Engineer: A tyrosine on the target, phosphoribosyl-ATP pyrophosphatase from Planctomycetota, lies where this nanobody's CDR1 and CDR2 loops meet.

The target sequence: MSEPQTVLTRLMATIEDRQANPSEKSYTSQLLAGGVAKIGAKITEEAAEVVEAAGEPGDAGREHLVREAADLVYHLLVMLAHRGSNLAEVEAELAHRFGISGLEEKAAR

The starting nanobody: QLQLVESGGGLVQAGGSMRLSCAASRNVARDLMGWHRQAPGKQRELVAKIWFDLPDYADSVKGRFTISRDNTKNTVYLQMNSLKVEDTAVYYCAAFNTKTGKTYWGQGTQVTVSS

A model of the two together, with the target as the first chain:
């Protein structure tokens, strides 16, 4: 069973490419140029919209929540790229928290 | 409200190239933008879409068509190369507003590819 690149992985790669090849025509380039302050403001805004959507009833509220969550995820990935990190490092951190089999032999860490 | 206006369609010989434009009446930098087409007697089908800088294409146009955007002009483009007779259709611009979940459509532009 072959697993193609996920949408998040493709999105992360696209952001990194835009970081290396900036364009005044690109929203992502404008975010990266604005740095932590600009990206952070968008993360805060999208997070608030996620919370607001979560309080809305019915299927419409759930659909709105998913759209806002997607927007938040995008801006989080831009912040990772801005600071020289990536989605894989986040996944590795989570795997570390769940996949540590003990302190065996890794005590030097 | 959002208005989308397509332009650039017309008649072209097979193997030729054509560029479509879609001008939006407001900022669409965060919208999911796309091109769809409808050939006579067929259902409208997705051709290409772009969210931020991430594009995606229908298999039938991969390698021949390129979607791009210029957010300074609120405009989305479809560059069509190596055109085939089967690309003949009315091409529609679409914008999906991720905040409201609402989709807006242009009125379409005819592309006719002659052999």
């Amino acid at each position: 069973m072959s697993e193609p690149q996920t949408v998040l992985t493709r999105l992360m790669a696209t952001i990194e490419d835009r970081q290396a090849n900036p364009s005044e025509k690109s929203y992502t380039s404008q975010l990266l140029a604005g740095g932590v302050a600009k990206i952070g403001a968008k993360i805060t805004e999208e997070a608030a919209e996620v919370v607001e959507a979560a309080g809305e009833p019915g299927d419409a509220g759930r659909e709105h929540l998913v759209r806002e969550a997607a927007d938040l995820v995008y801006h989080l990935l831009v912040m990772l790229a801005h600071r020289g990190s990536n989605l894989a490092e986040v996944e590795a951190e989570l795997a570390h928290r769940f996949g540590i089999s003990g302190l065996e032999e890794k005590a030097a860490r | 409200q959002l208005q989308l206006v397509e332009s650039g369609g017309g008649l072209v010989q097979a193997g030729g190239s054509m560029r479509l434009s879609c001008a939006a009446s407001r900022n669409v930098a965060r919208d999911l933008m796309g091109w769809h087409r409808q050939a006579p007697g067929k259902q409208r089908e997705l051709v290409a879409k772009i969210w931020f800088d991430l594009p995606d294409y229908a298999d039938s146009v991969k390698g021949r068509f390129t979607i791009s955007r210029d957010n300074t002009k609120n405009t989305v483009y479809l560059q069509m190369n190596s055109l085939k007779v089967e690309d003949t259709a009315v091409y529609y611009c679409a914008a999906f507003n991720t905040k409201t979940g609402k989709t807006y459509w242009g009125q379409g532009t005819q592309v006719t590819v002659s052999s």

Analyst: That is target Y27, with numbering running sequentially along each chain rather than by an antibody scheme. Every structure and effect on binding here is computed, not measured.

Engineer: In the binder's CDR3, T98 hydrogen-bonds to target D71 and has a backbone hydrogen bond with target R67. Would the T98M mutant bind more weakly than the start, or more strongly?

Analyst: Much more weakly, by prediction. No reliable pose emerges, so I can only infer that methionine is too long and nonpolar for this spot.

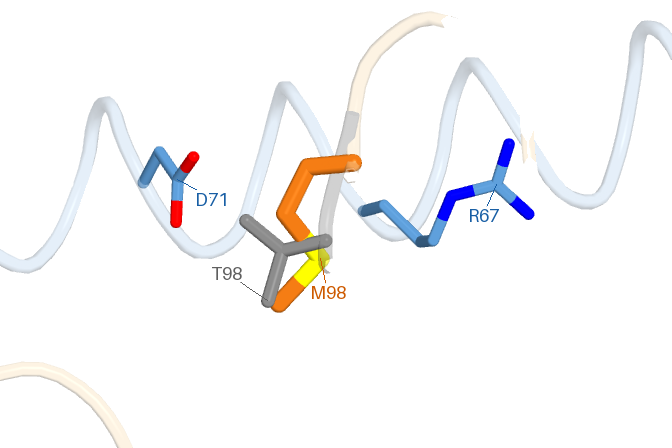
T98M near target R67 and D71, with the old side chain gray, the new one orange and target residues blue. Each close-up shows one of several predicted models, with close polar atoms joined by dashes; the text follows the consensus of the predictions, so the two can differ.

Engineer: L54, in CDR2, rests against target R10 and L11. Is the binder improved by L54N?

Analyst: It appears not; predicted binding worsens sharply. Asparagine instead touches and hydrogen-bonds to target T14, probably a poor trade for leucine's nonpolar packing.

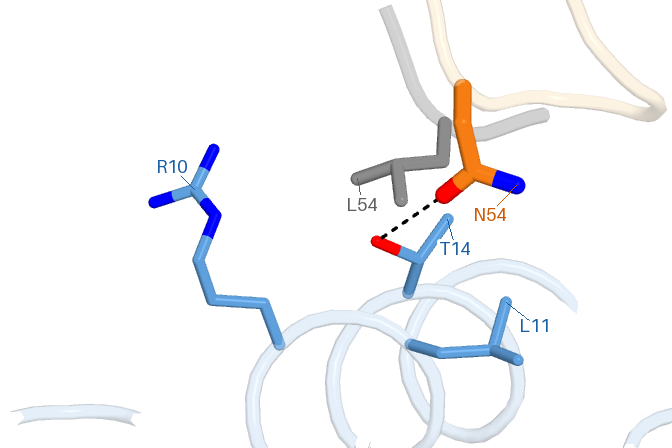
L54N with target R10, L11 and T14.

Engineer: R30, in CDR1, lies against target Y27 and forms salt bridges with target E46 and D71, but sits near the positive target K42. Does R30E improve, impair or maintain binding?

Analyst: It is predicted to impair it. Glutamate keeps the Y27 contact and pairs with K42, while binder K99 gains packing against target E49. In this design, that may not repay losing arginine's bridges and placing an acid beside E46.

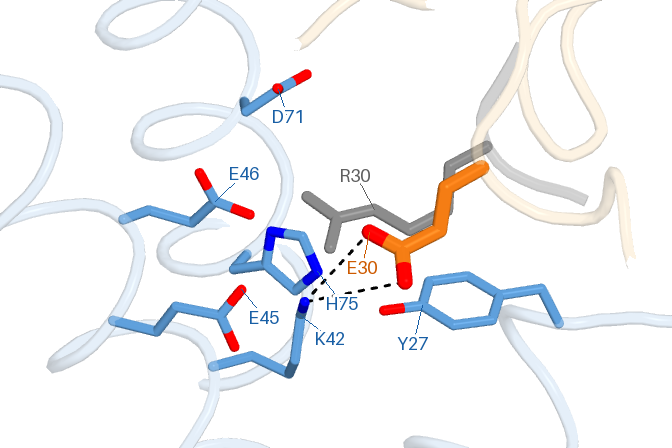
R30E among target Y27, K42, E46 and D71.

Engineer: D53, in CDR2, forms a salt bridge with target R18 and hydrogen bonds with target S26 and T28. What does D53E do?

Analyst: It impairs modelled binding. Glutamate holds R18 and S26 and presses against target T14, but the T28 hydrogen bond goes, as does binder R30's bridge to target D71. The extra length probably shifts the fit.

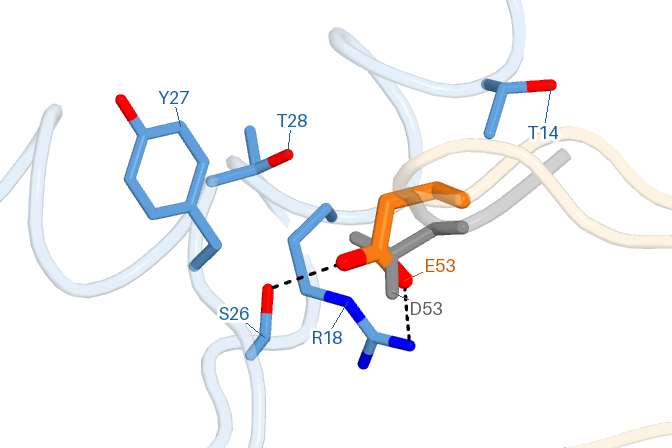
D53E beside target T14, R18, S26 and T28.

Engineer: P55, in CDR2, has a backbone hydrogen bond with target R10. Verdict on P55Q?

Analyst: Neutral, as computed, so proline stays. The bond survives, plausibly because it needs no particular side chain, though binder W51 loses contact with target Y74.

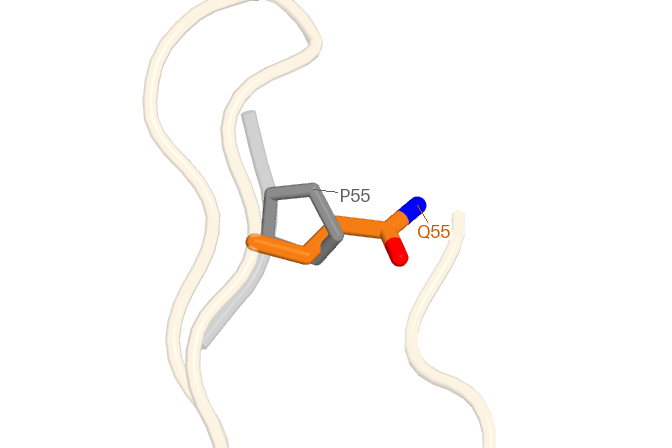
P55Q, with no target residue near enough to draw.

Engineer: Suppose R30Y replaced the binder arginine that touches target Y27 and bridges to target E46 and D71. Would this be a poorer binder?

Analyst: Yes, a poorer one is predicted. Tyrosine packs and hydrogen-bonds with target Y27 and K42, but the bridges vanish and binder A29 leaves Y27. Those losses seem to outweigh the gains.

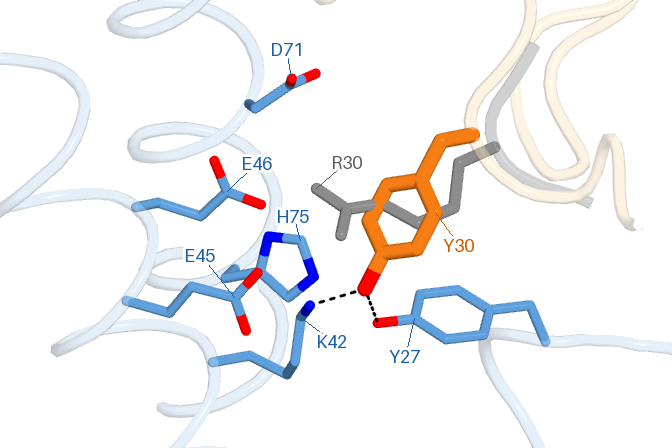
R30Y among target Y27, K42, E46 and D71.

Engineer: W51, in CDR2, leans on target Y74. Would the W51Q mutant bind more weakly or more strongly?

Analyst: More strongly, the predictions say, making it the best design so far. Glutamine only grazes target D71, so new contacts don't explain the gain. Perhaps a bulky nonpolar group is awkward near that acid.

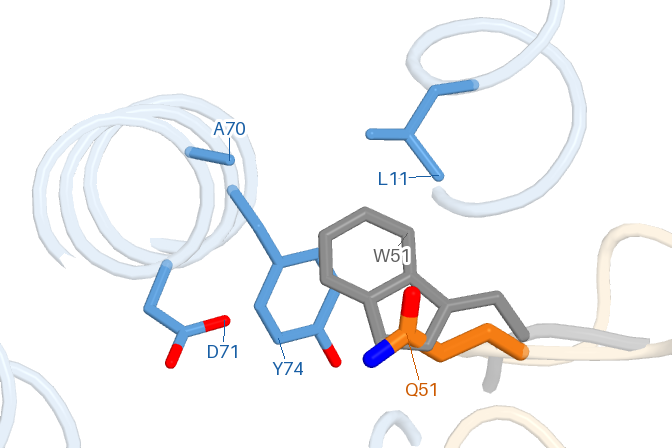
W51Q with target L11, D71 and Y74.

Engineer: Then W51Q carries forward. Is that binder improved by L54F, replacing the leucine against target R10 and L11?

Analyst: It appears not; computed binding falls steeply. Phenylalanine touches the same residues, but binder P55 loses its backbone bond to R10, suggesting that the ring displaces the loop.

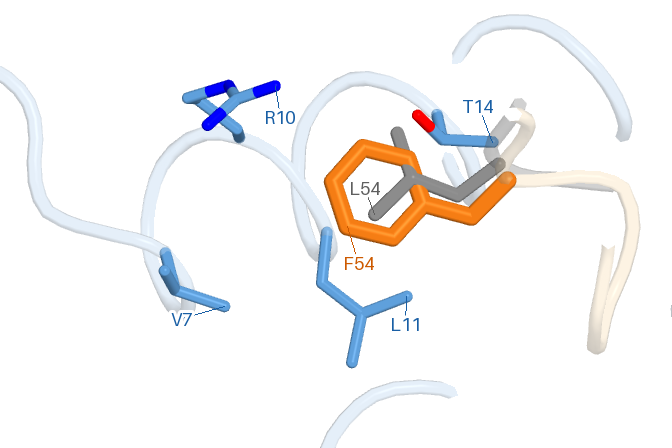
L54F beside target V7, R10, L11 and T14.

Engineer: L54D puts an acid in place of that leucine by target R10 and L11. Do you estimate better, worse or unchanged binding?

Analyst: Far worse is expected. Aspartate touches target T14 and salt-bridges to R10, which binder D56 now bridges too. But the L11 contact goes, along with binder T98's bond to target D71. Charge pairing apparently cannot replace the nonpolar fit.

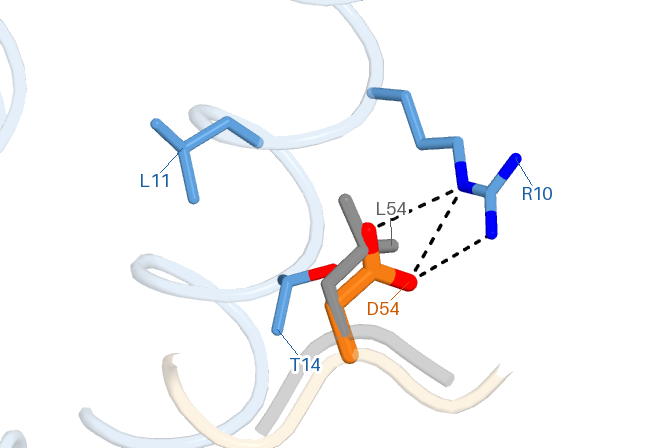
L54D with target R10, L11 and T14.

Engineer: F52, in CDR2, nestles against target Y27 and Y74. Explain what F52I does to binding.

Analyst: It greatly impairs predicted binding. Isoleucine still reaches the tyrosines, and binder D53 gains packing against target R18, but binder T98 loses its bond to target D71. A branched chain probably matches these aromatic partners less well than a flat ring.

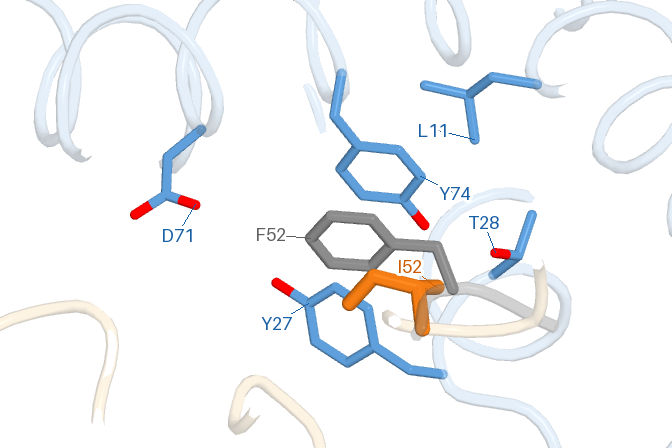
F52I near target Y27, D71 and Y74.

Engineer: Binder Q51 only brushes target D71. Verdict on Q51L?

Analyst: Detrimental, by prediction. Leucine meets target L11 and binder L54 gains target T14, but in CDR3, F96 loses target R67 and T98 its bond to D71. A nonpolar residue here may seat the binder less favorably.

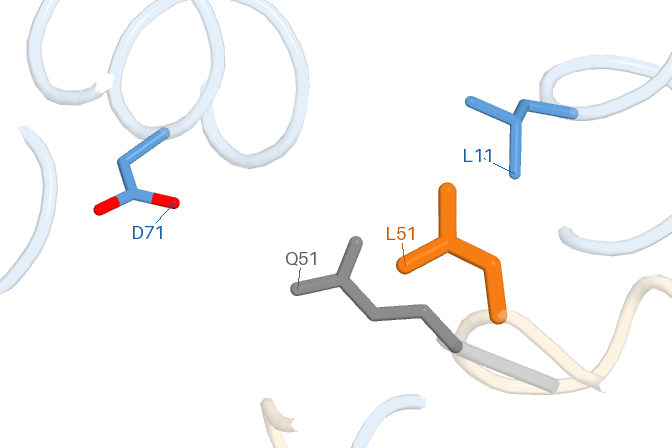
Q51L beside target L11 and D71.

Engineer: Suppose L54K replaced the leucine lying on target R10 and L11. Would the binder be poorer?

Analyst: Yes, far poorer as modelled. There is no trustworthy pose to inspect, though repulsion from R10 and lost nonpolar packing are plausible causes.

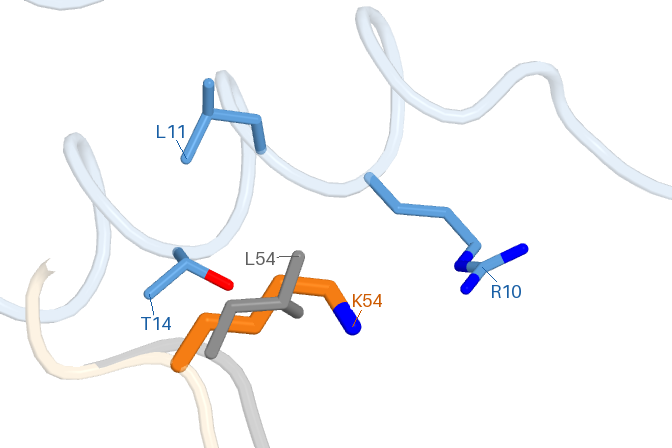
L54K with target R10, L11 and T14.

Engineer: In the best design so far, D53 bridges to target R18 and hydrogen-bonds to target S26. Would the D53N mutant be weaker or stronger?

Analyst: Much weaker, the predictions suggest. Asparagine hydrogen-bonds to target S26 and T28, but the salt bridge disappears, as does binder P55's bond to target R10. With size nearly unchanged, the missing charge is the likely cause.

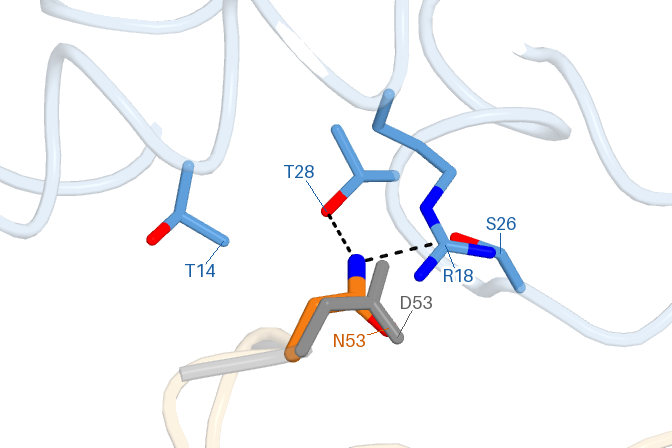
D53N beside target R18, S26 and T28.

Engineer: Binder R30 still contacts target Y27, E46 and D71. Is the design improved by R30G?

Analyst: It appears not; modelled binding worsens. Glycine scarcely reaches Y27, and although binder D53 gains a bond to target T28, binder P55 loses its own to target R10. The position probably needs a side chain for packing and charge pairing.

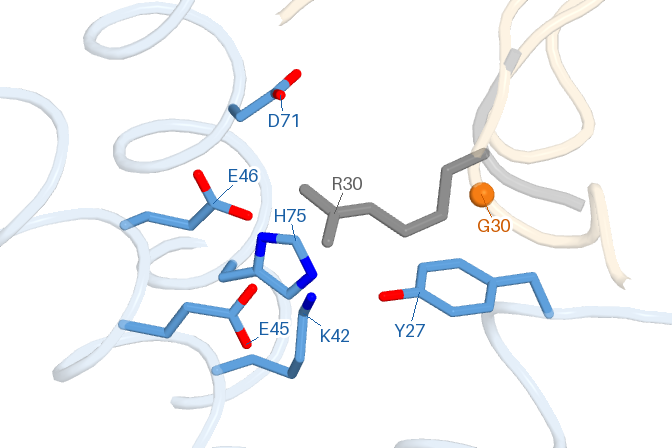
R30G among target Y27, K42, E46 and D71.

Engineer: D53S replaces the binder aspartate held by target R18 and S26. Estimate whether it improves, impairs or maintains binding.

Analyst: It is expected to impair it severely. Serine touches R18 but keeps neither the salt bridge nor the S26 bond, again pointing to a need for an acid.

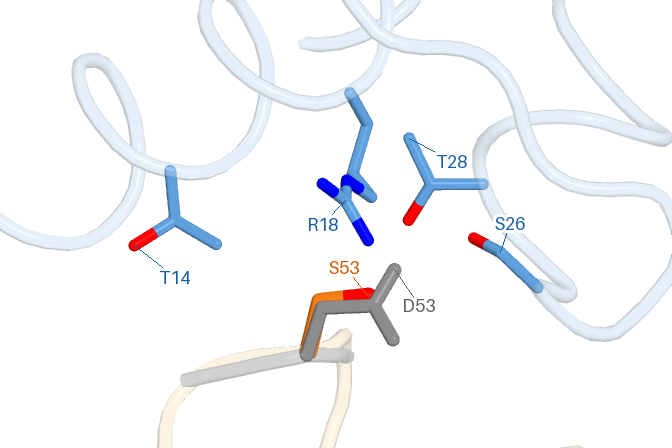
D53S beside target R18, S26 and T28.

Engineer: Binder R30 rests on target Y27, near target K42, and bridges to target E46 and D71. What does R30E do with Q51 present?

Analyst: It enhances predicted binding, giving a new best design so far. Glutamate keeps Y27 and pairs with K42, still close to E46, and binder K99 gains packing against target E49. Turning repulsion from K42 into attraction may help, but the same contacts accompany a loss when W51 is present. The benefit seems to depend on position 51, in a way the contacts don't explain.

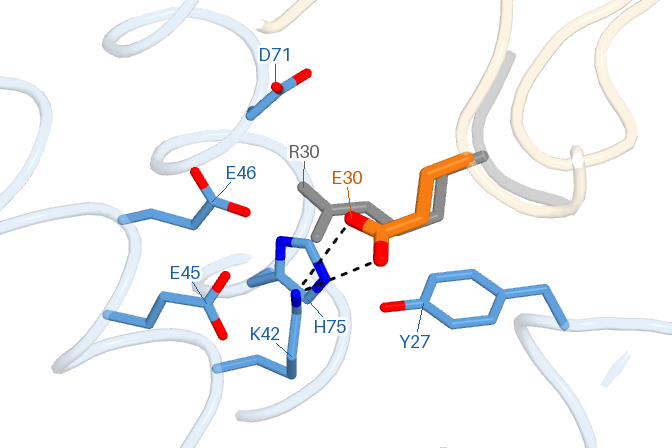
R30E with target Y27, K42, E46 and D71.

Engineer: So R30E and W51Q both carry forward. A29, in CDR1, touches target Y27. Verdict on A29D?

Analyst: Neutral in the predictions, so alanine stays. Aspartate also lies against Y27, and its charge apparently adds little.

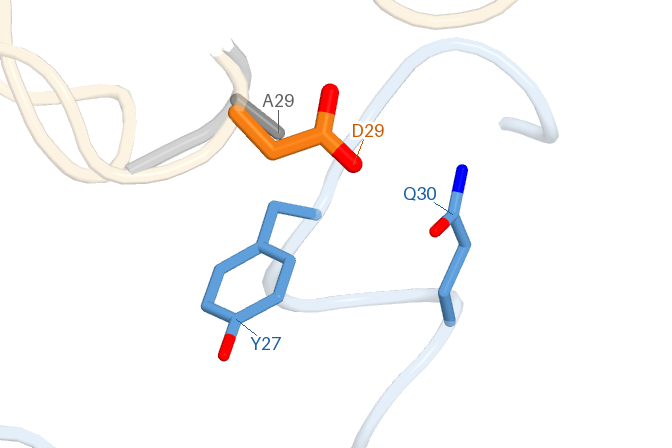
A29D near target Y27 and Q30.

Engineer: Suppose F52L replaced the binder ring that meets target Y27 and Y74. Would this become a poorer binder?

Analyst: Yes, a much poorer one is predicted, with no dependable pose. As with isoleucine, I infer that being nonpolar is not enough and the ring matters.

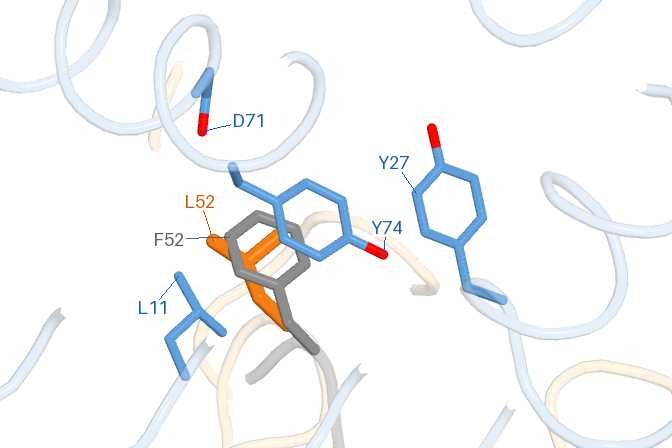
F52L with target L11, Y27, D71 and Y74.

Engineer: Which design is best overall?

Analyst: The one with the replacements R30E and W51Q. It is predicted to bind better than the start, with a confidently modelled interface.

Its sequence: QLQLVESGGGLVQAGGSMRLSCAASRNVAEDLMGWHRQAPGKQRELVAKIQFDLPDYADSVKGRFTISRDNTKNTVYLQMNSLKVEDTAVYYCAAFNTKTGKTYWGQGTQVTVSS

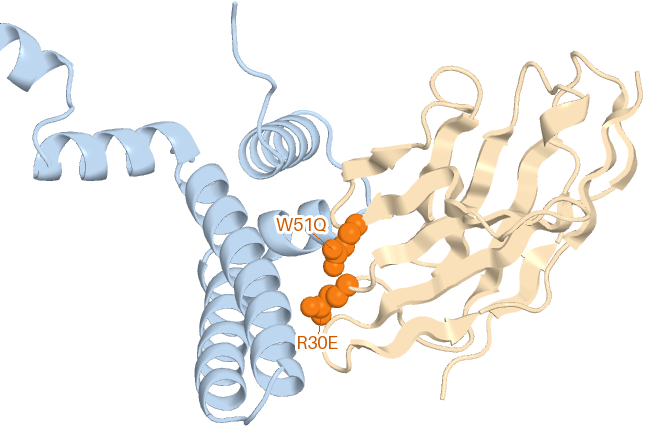
The whole complex, with the target pale blue, the binder pale orange, and the R30E and W51Q side chains as orange spheres.

Engineer: What does this target want from a binder?

Analyst: The predictions favor a closely fitted CDR2: an aromatic F52 against target Y27 and Y74, a short acidic D53 at target R18, and a medium-sized nonpolar L54 against target R10 and L11. In CDR3 they prefer small, polar T98 to methionine. Binder K99 bridges to target E46, E49, E68 and D71, though no mutant tests its importance.

They also favor glutamine at binder position 51 over tryptophan or leucine and, with that glutamine present, glutamate at 30 facing target K42. Binder positions 29 and 55 each tolerate the one replacement tried. They argue against removing the ring at 52, lengthening or neutralizing the acid at 53, putting polar, charged or aromatic residues at 54, and using glycine or tyrosine at 30.